# Mutating a nanobody against ribonuclease P protein component 2

The target is ribonuclease P protein component 2 from Natronomonas pharaonis.

Target sequence: MKHLPKHLRPRWRYLAVGLESWPDADIDRRAFQRELWFAAQNLIGDAGSAALDGSVLHFRFEDGDGEAVIRARRGEVDALRAVLATLSTVDGHPLGVVVRGVSGTVRACEEKYIRGPQEGTEERTVAFAGADRPAVVRNDRVTVELSGGPVGATALDIRDN

Starting nanobody binder, numbered sequentially: QWQLVESGGGLVQAGGSLRLSCTASGFTLENSTLGWYRQTAGNEREWVAFIFTGDVLGYADSVKGRFTISRDNAKNTVYLQMNSLKPEDTAVYYCAARRAGGNGEAHWGQGTPVTVSS

Predicted starting complex, target first:
Amino acid sequence: MKHLPKHLRPRWRYLAVGLESWPDADIDRRAFQRELWFAAQNLIGDAGSAALDGSVLHFRFEDGDGEAVIRARRGEVDALRAVLATLSTVDGHPLGVVVRGVSGTVRACEEKYIRGPQEGTEERTVAFAGADRPAVVRNDRVTVELSGGPVGATALDIRDN
Amino acid sequence: QWQLVESGGGLVQAGGSLRLSCTASGFTLENSTLGWYRQTAGNEREWVAFIFTGDVLGYADSVKGRFTISRDNAKNTVYLQMNSLKPEDTAVYYCAARRAGGNGEAHWGQGTPVTVSS
Repeated sequence: MKHLPKHLRPRWRYLAVGLESWPDADIDRRAFQRELWFAAQNLIGDAGSAALDGSVLHFRFEDGDGEAVIRARRGEVDALRAVLATLSTVDGHPLGVVVRGVSGTVRACEEKYIRGPQEGTEERTVAFAGADRPAVVRNDRVTVELSGGPVGATALDIRDN
Repeated sequence: QWQLVESGGGLVQAGGSLRLSCTASGFTLENSTLGWYRQTAGNEREWVAFIFTGDVLGYADSVKGRFTISRDNAKNTVYLQMNSLKPEDTAVYYCAARRAGGNGEAHWGQGTPVTVSS
């Protein structure tokens, strides 16, 4: 099999990932990077891990939720996805990882898949069914708390006065 | 009001199986991060198994291959199937849930005791 030298081909792909744990988790970039390298070595061996060359470039984690941008060598995105699927713990905390998307540049990756701290989730009070009610807003979905349990709503059902 | 109610705990011989259930009322588990913790006397709670958003599963190393977490959205219930139980699995098991995607409050059940005898 022929491999072109790095300077002759596009070198990198960038994966945006969502991270979840429990609210008391204290996970930092170094711990996540270390577990990523360990998972790669365990799943695809030392040679596979070196070929993948996974590096965490952007990392944010607060209150049990976060995001990261991970760089992998071109052609290794599927390997990185497989490695990420094996991650279940970092520093003794449970960890869920979901891939949000893949881009050819860090900037495009961040613009498309990395948005503010709430990741489109916020809590606020909205007018719904003739009363002010607590609500959770996530990615343009609104869940309103009623006496019978939470219900989904649309912008037409809600007045944010 | 929001509640999580566990059931299915009890006394079992080593090598046996138990299935824990946790039913939610007052909120929908479908959009929640769900899991099980356990606690022995004098120790901190330790996580056991979780379902994260997108149905991403996680297991503590001590239970991988023996325990299976699952969810039934129609019944608003999360399960923990515990097989090949060991005396070291003796603990009070707590169901835990929070809304996916940030800021939601964590909710805990009252706990269900599991005792594994040798």

Every structure and every effect on binding described here is a computational prediction, not a measurement.

## Trial 1

How would binding to the target shift if the binder took on A106G?

Result: It would probably strengthen, and this variant becomes the parent, the design that further mutations build on. In the binder's CDR3 loop, Ala106 rests against target Trp22, whereas glycine only grazes target Trp22 and Pro23. Lighter contact does not itself explain the gain, though glycine's flexibility may help the loop settle.

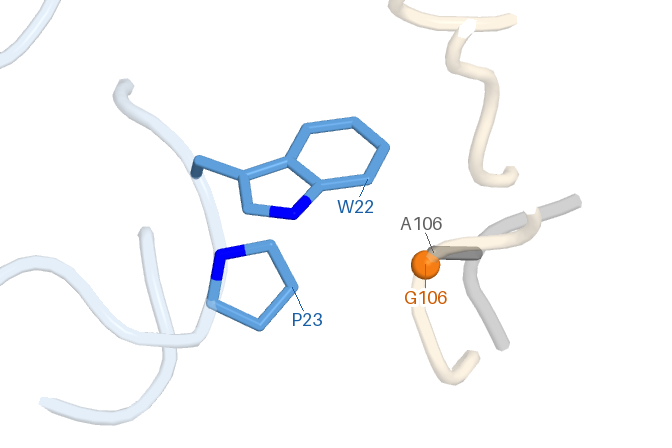
A106G beside target Trp22 and Pro23, with the old side chain gray, the new residue orange and target residues blue. The close-ups each come from a single predicted structure, whose polar contacts are dashed; only those that persist from model to model count as bonds in the text.

## Trial 2

Does the T33I, V56I, R98K, G106P variant retain, exceed or fall short of the parent's binding?

Result: It is predicted to fall far short, so the parent stays. In CDR1, Ile33 gives up threonine's hydrogen bond to target Glu20. In CDR3, Lys98 loses arginine's salt bridge to target Asp65 and its hydrogen bonds to the target backbone at Ser21 and Gly64. Binder Ile56 and Pro106 add packing, but binder Trp47, Phe50 and Trp108 each lose some. No single mutation can be blamed.

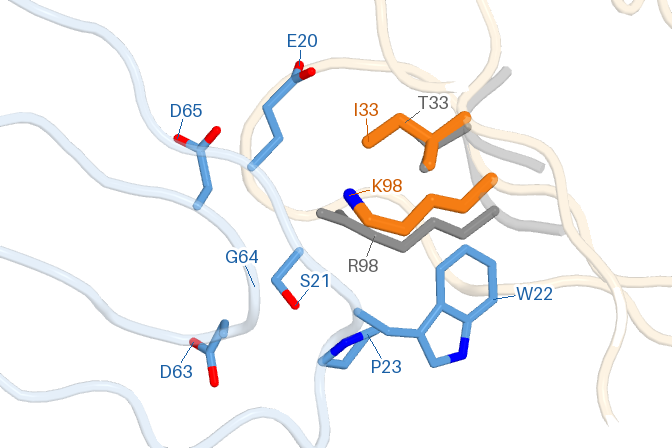
R98K and T33I with target Glu20, Ser21, Trp22, Gly64 and Asp65.

## Trial 3

Does the G102H variant have less affinity for the target than the parent?

Result: No, its predicted affinity is about the same, and the mutation is not kept. The backbone hydrogen bond from CDR3 Gly102 to target Asp65 gives way to histidine contacts with target Thr121 and Arg138, including a hydrogen bond to the latter. Binder Arg98 also gains a salt bridge to target Glu20. The gains and the loss may cancel.

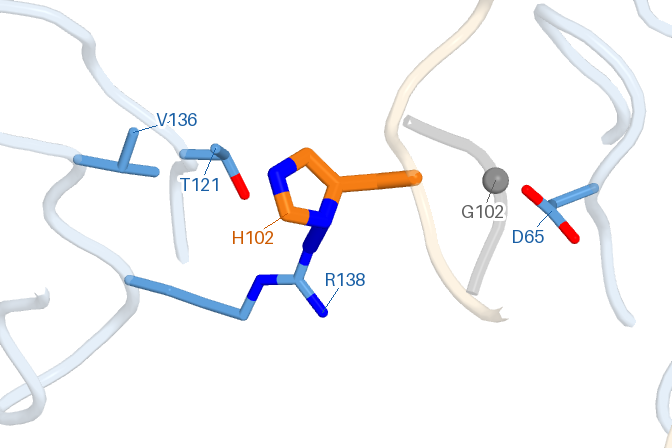
G102H with target Asp65, Thr121 and Arg138.

## Trial 4

Do T33K and T53M disrupt the binder's association with the target?

Result: Yes, modelled association is severely disrupted, and both are dropped. Binder Lys33 forms salt bridges with target Glu20 and Asp65, while CDR2 Met53 keeps its backbone hydrogen bond to Glu20 but lacks the hydroxyl that made a second. The binder shifts, rearranging its aromatic contacts and separating its Phe50 from target Trp22. New salt bridges apparently cannot make up for the altered fit.

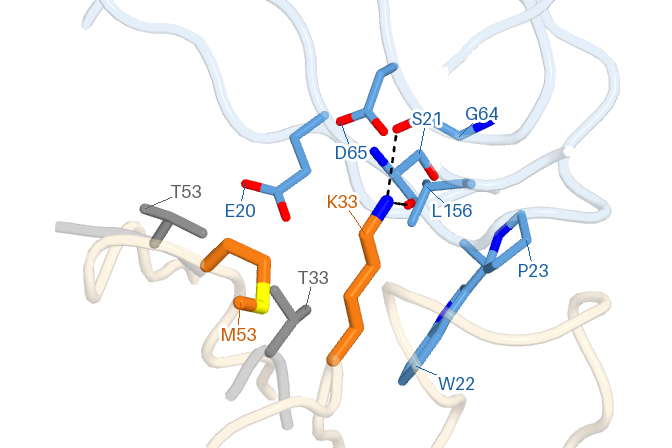
T33K and T53M with target Glu20, Trp22 and Asp65.

## Trial 5

How would binding shift with T53S alone?

Result: It would probably not shift, and the parent stands. Binder Ser53 keeps both hydrogen bonds to target Glu20 while losing threonine's packing against it, and binder Arg98 gains a salt bridge to the same glutamate. This suggests that threonine's methyl group is dispensable while a hydroxyl remains to meet the carboxylate.

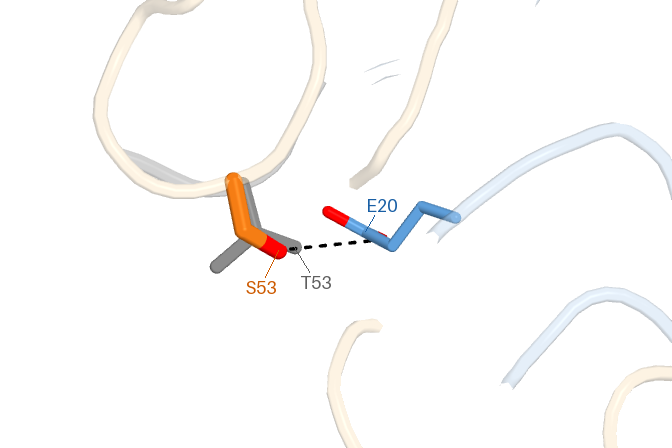
T53S beside target Glu20.

## Trial 6

Does the V56I, A100S variant match, exceed or fall short of the parent's binding?

Result: It is predicted to match it, and neither mutation is adopted. In CDR2, the longer Ile56 lies against target Val98, which valine only skims. In CDR3, Ser100 comes just within reach of target Glu20. These additions seem too peripheral to matter here.

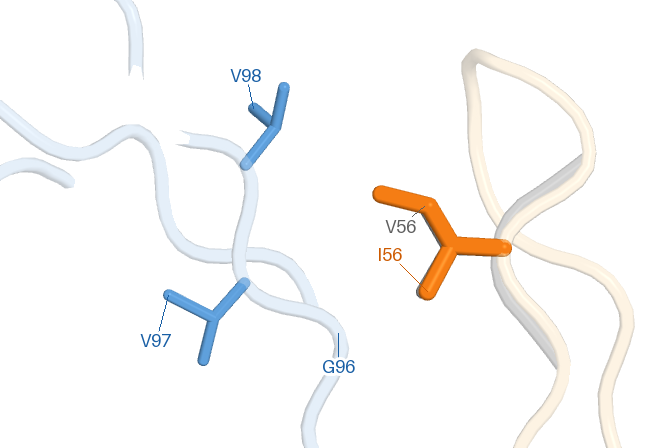
V56I with target Gly96, Val97 and Val98.

## Trial 7

Do R98K and G102P leave the binder with less affinity than the parent?

Result: No, computed affinity is about level, and the parent is unchanged. Binder Lys98 still lies against target Trp22 and Pro23 but loses arginine's hydrogen bonds and salt bridge. Binder Pro102, which has no backbone NH, makes no hydrogen bond to target Asp65. Tolerance of these losses suggests that packing may be the more important job of binder position 98.

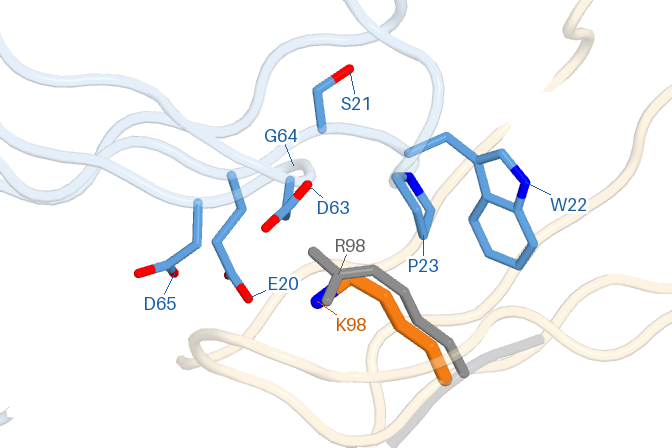
R98K with target Ser21, Trp22, Pro23, Gly64 and Asp65.

## Trial 8

Do A97L and G101R disrupt association with the target?

Result: Yes, predicted association suffers greatly, and both are discarded. In the parent's CDR3, Ala97 sits at the fringe of target Trp22, and Gly101 at the fringe of target Asp65. The variant cannot be placed reliably, so its contacts are unknown. Larger side chains may distort the loop, but either mutation could be responsible.

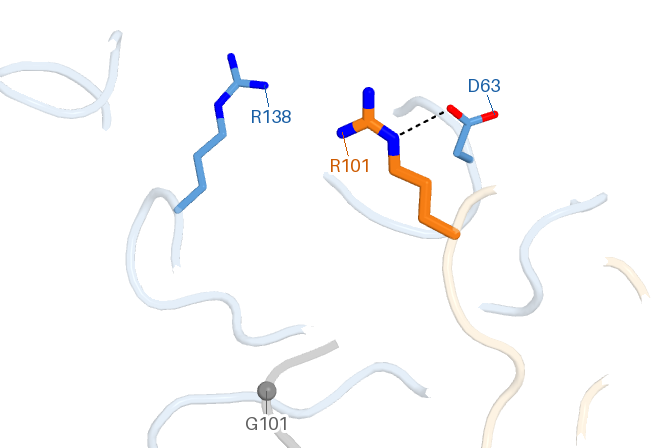
G101R near target Asp63 and Arg138, with the parent laid onto the new pose.

## Trial 9

How would binding change if the binder took on V56F and G106V?

Result: It would likely weaken sharply, so the parent stays. Binder Val56 lightly brushes the target strand from Gly96 to Val98, as binder Gly106 does target Trp22 and Pro23. No dependable pose emerges for the variant. An aromatic ring could crowd the strand, or a branched valine could strain CDR3, and this trial cannot separate the two.

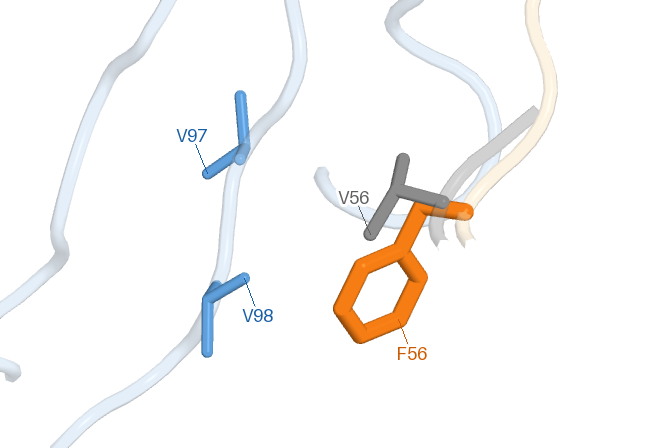
V56F near target Val97 and Val98, with the parent superimposed on the new pose.

## Trial 10

Does the G54A, G58N variant retain, exceed or fall short of the parent's binding?

Result: It is predicted to exceed it slightly and becomes the parent. Both mutations lie in CDR2. Asn58 packs against target Ser88, which glycine hardly reaches, and hydrogen bonds to the backbone of target Leu95. Binder Ala54 adds only faint contact with target Glu20 and Val98. The amide's new bond is a plausible cause, although neither mutation is tested alone.

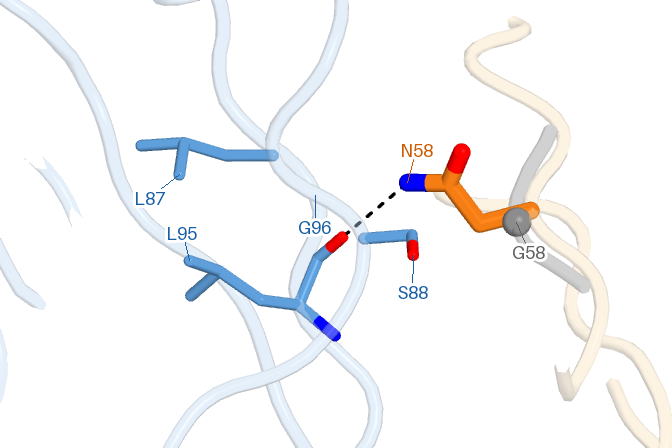
G58N with target Leu87, Ser88, Leu95 and Gly96.

## Trial 11

Does the S32L, T53S, V56I, G102P variant hold less affinity than the parent?

Result: No, it is expected to hold about the same, and it is set aside. Binder residue 32 makes no lasting target contact before or after. Binder Ser53 preserves the bonds to target Glu20, while binder Ile56 meets target Val98 and binder Pro102 meets target Asp65 and Thr121. The binder's Trp2 also gains contacts, but its Arg98 loses the salt bridge to Asp65, perhaps offsetting the extra packing.

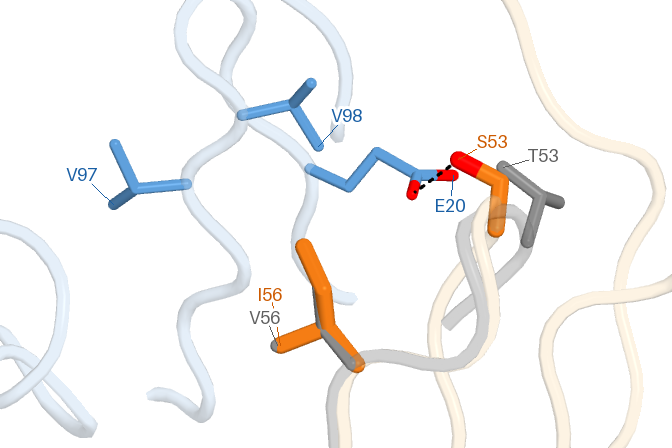
T53S and V56I near target Glu20, Val97 and Val98, with the parent laid onto the new pose.

## Trial 12

Do T33I, T53S, V56I and G102P together disrupt association?

Result: No, modelled association is promoted, and all four pass into the new parent. Binder Ile33 trades a hydrogen bond to target Glu20 for packing, while binder Ser53 still bonds to that glutamate twice. Binder Ile56 reaches target Val98, binder Pro102 only skims target Asp65, and binder Arg98 loses its salt bridge.

Comparison with trial 11 points toward Ile33, which may suit the glutamate's nonpolar stem. However, the two variants also differ at binder position 32, so the credit is uncertain.

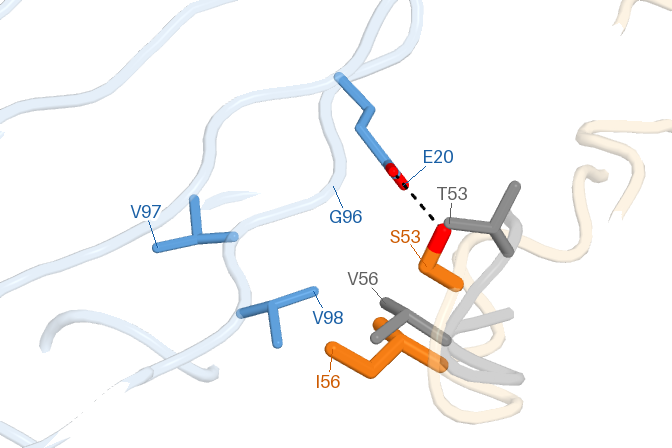
T53S and V56I with target Glu20, Gly96, Val97 and Val98.

## Trial 13

How would binding shift with L29I, S53T, N58R and E105P?

Result: It would likely weaken, and none is kept. Binder Arg58 bonds to the target backbone at Leu87 as well as Leu95, and binder Thr53 regains packing against target Glu20. Binder Ile29 and Pro105 make no stable target contact. Meanwhile, binder Trp47 loses its packing with target Ser88 and His93, and binder Ile56 leaves target Val98. Those losses may outweigh the added contacts.

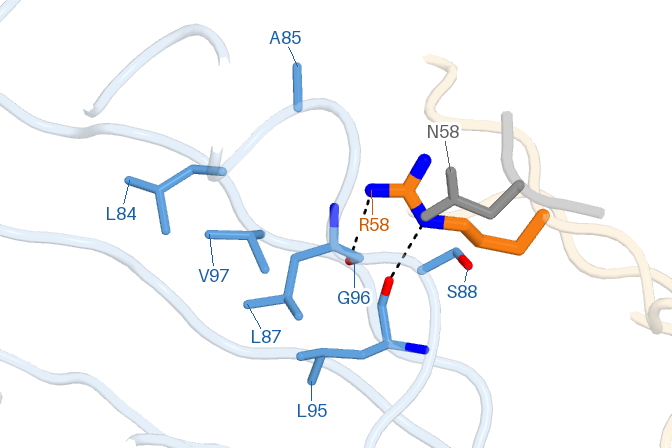
N58R with target Leu87, Ser88 and Leu95.

## Trial 14

Does the L29V, S32L, A100S, E105K variant keep, surpass or fall below the parent's binding?

Result: It is computed to fall far below it and is dropped. In the parent, CDR1 Leu29 and Ser32 have no steady target partner, and CDR3 Ala100 and Glu105 only graze target Glu20 and Pro23, respectively. The variant's placement is too uncertain for contacts to explain the loss. Changed loop shape or the charge reversal might contribute.

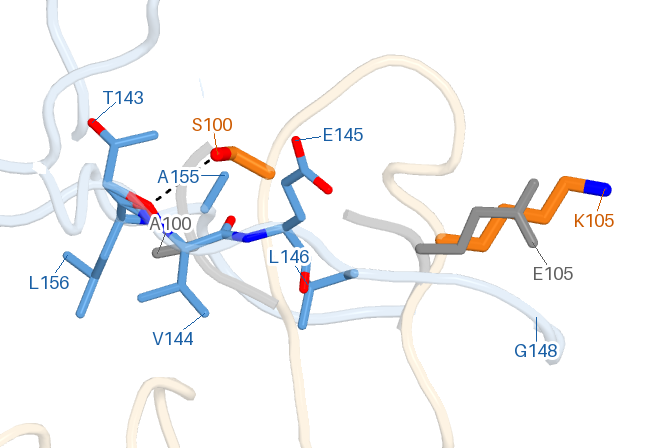
A100S and E105K near target Thr143, Glu145 and Leu156, with the parent superimposed on the new pose.

## Trial 15

Does the F52H, A97W variant retain less affinity than the parent?

Result: Yes, far less by prediction, so the parent stands. CDR2 Phe52 spans target Glu20, Pro94, Leu95 and Gly96. The smaller, more polar histidine loses the first two contacts, though it hydrogen bonds to the backbone of Gly96. Binder Trp97 engages target Trp22 no more than alanine does, and binder Trp47 and Ile56 lose packing. Reduced hydrophobic coverage, crowding in CDR3 or both could be at work.

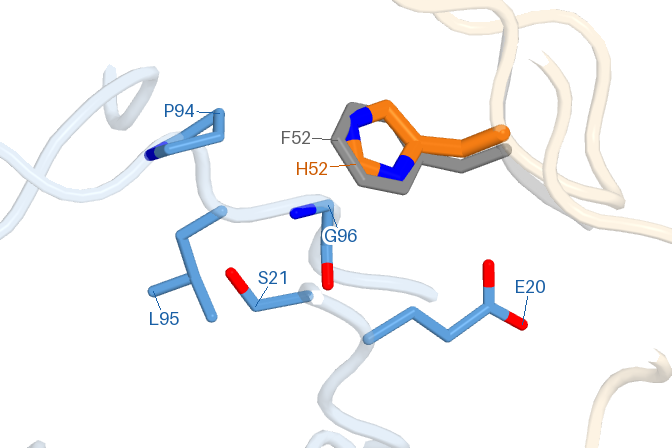
F52H with target Glu20, Pro94, Leu95 and Gly96.

## Trial 16

Do L57I, R98K, A100S and G106P disrupt association?

Result: No, predicted association is essentially unaffected, and the parent is kept. Binder Lys98 loses the hydrogen bonds to target Ser21 and Gly64, but it and binder Pro106 both rest against target Trp22 and Pro23. The binder's Ile57 and Ser100 add no contacts, and its Ile33 and Ile56 lose packing. This variant carries all four mutations from trial 2, so their effect appears to depend on the surrounding sequence.

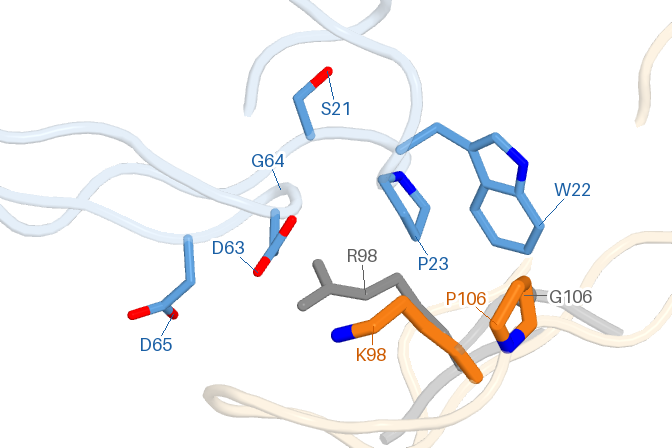
R98K and G106P with target Ser21, Trp22, Pro23 and Gly64.

## The best design and what the target wants

The best design comes from trial 12 and carries T33I, T53S, G54A, V56I, G58N, G102P and A106G. It is predicted to bind far better than the starting nanobody, with a confidently modelled interface.

Final sequence: QWQLVESGGGLVQAGGSLRLSCTASGFTLENSILGWYRQTAGNEREWVAFIFSADILNYADSVKGRFTISRDNAKNTVYLQMNSLKPEDTAVYYCAARRAGPNGEGHWGQGTPVTVSS

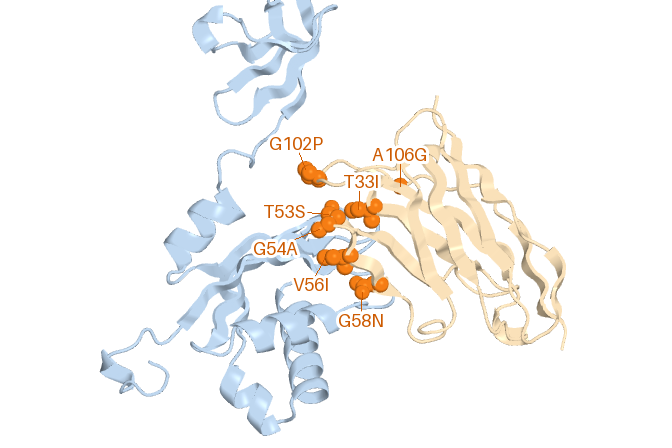
The final complex, with the target pale blue, the binder pale orange and side chains that differ from the start as orange spheres.

The predictions favor a largely hydrophobic cradle for target Trp22, formed by binder Tyr37, Phe50, Ala96, Trp108 and a long side chain at 98. Arginine there also bonds to the target backbone, although lysine is tolerated in some combinations. The binder's aromatic Trp47, Phe50 and Phe52 cover the patch around target Pro94, flanked by an amide at binder 58 for the target's Leu95 backbone and an aliphatic residue at binder 56 for target Val98.

At target Glu20, the predictions favor a small hydroxyl side chain at binder 53, with isoleucine alongside at 33 in the best combination. Glycine at binder 106 is the only predicted gain traced to a single mutation.

They disfavor variants with long side chains at binder 33 and 53, bulk at 97, histidine at 52, or phenylalanine at 56 with valine at 106, although each warning comes from combined mutations. Extra hydrogen bonds or salt bridges tend not to improve predicted binding when established packing is lost.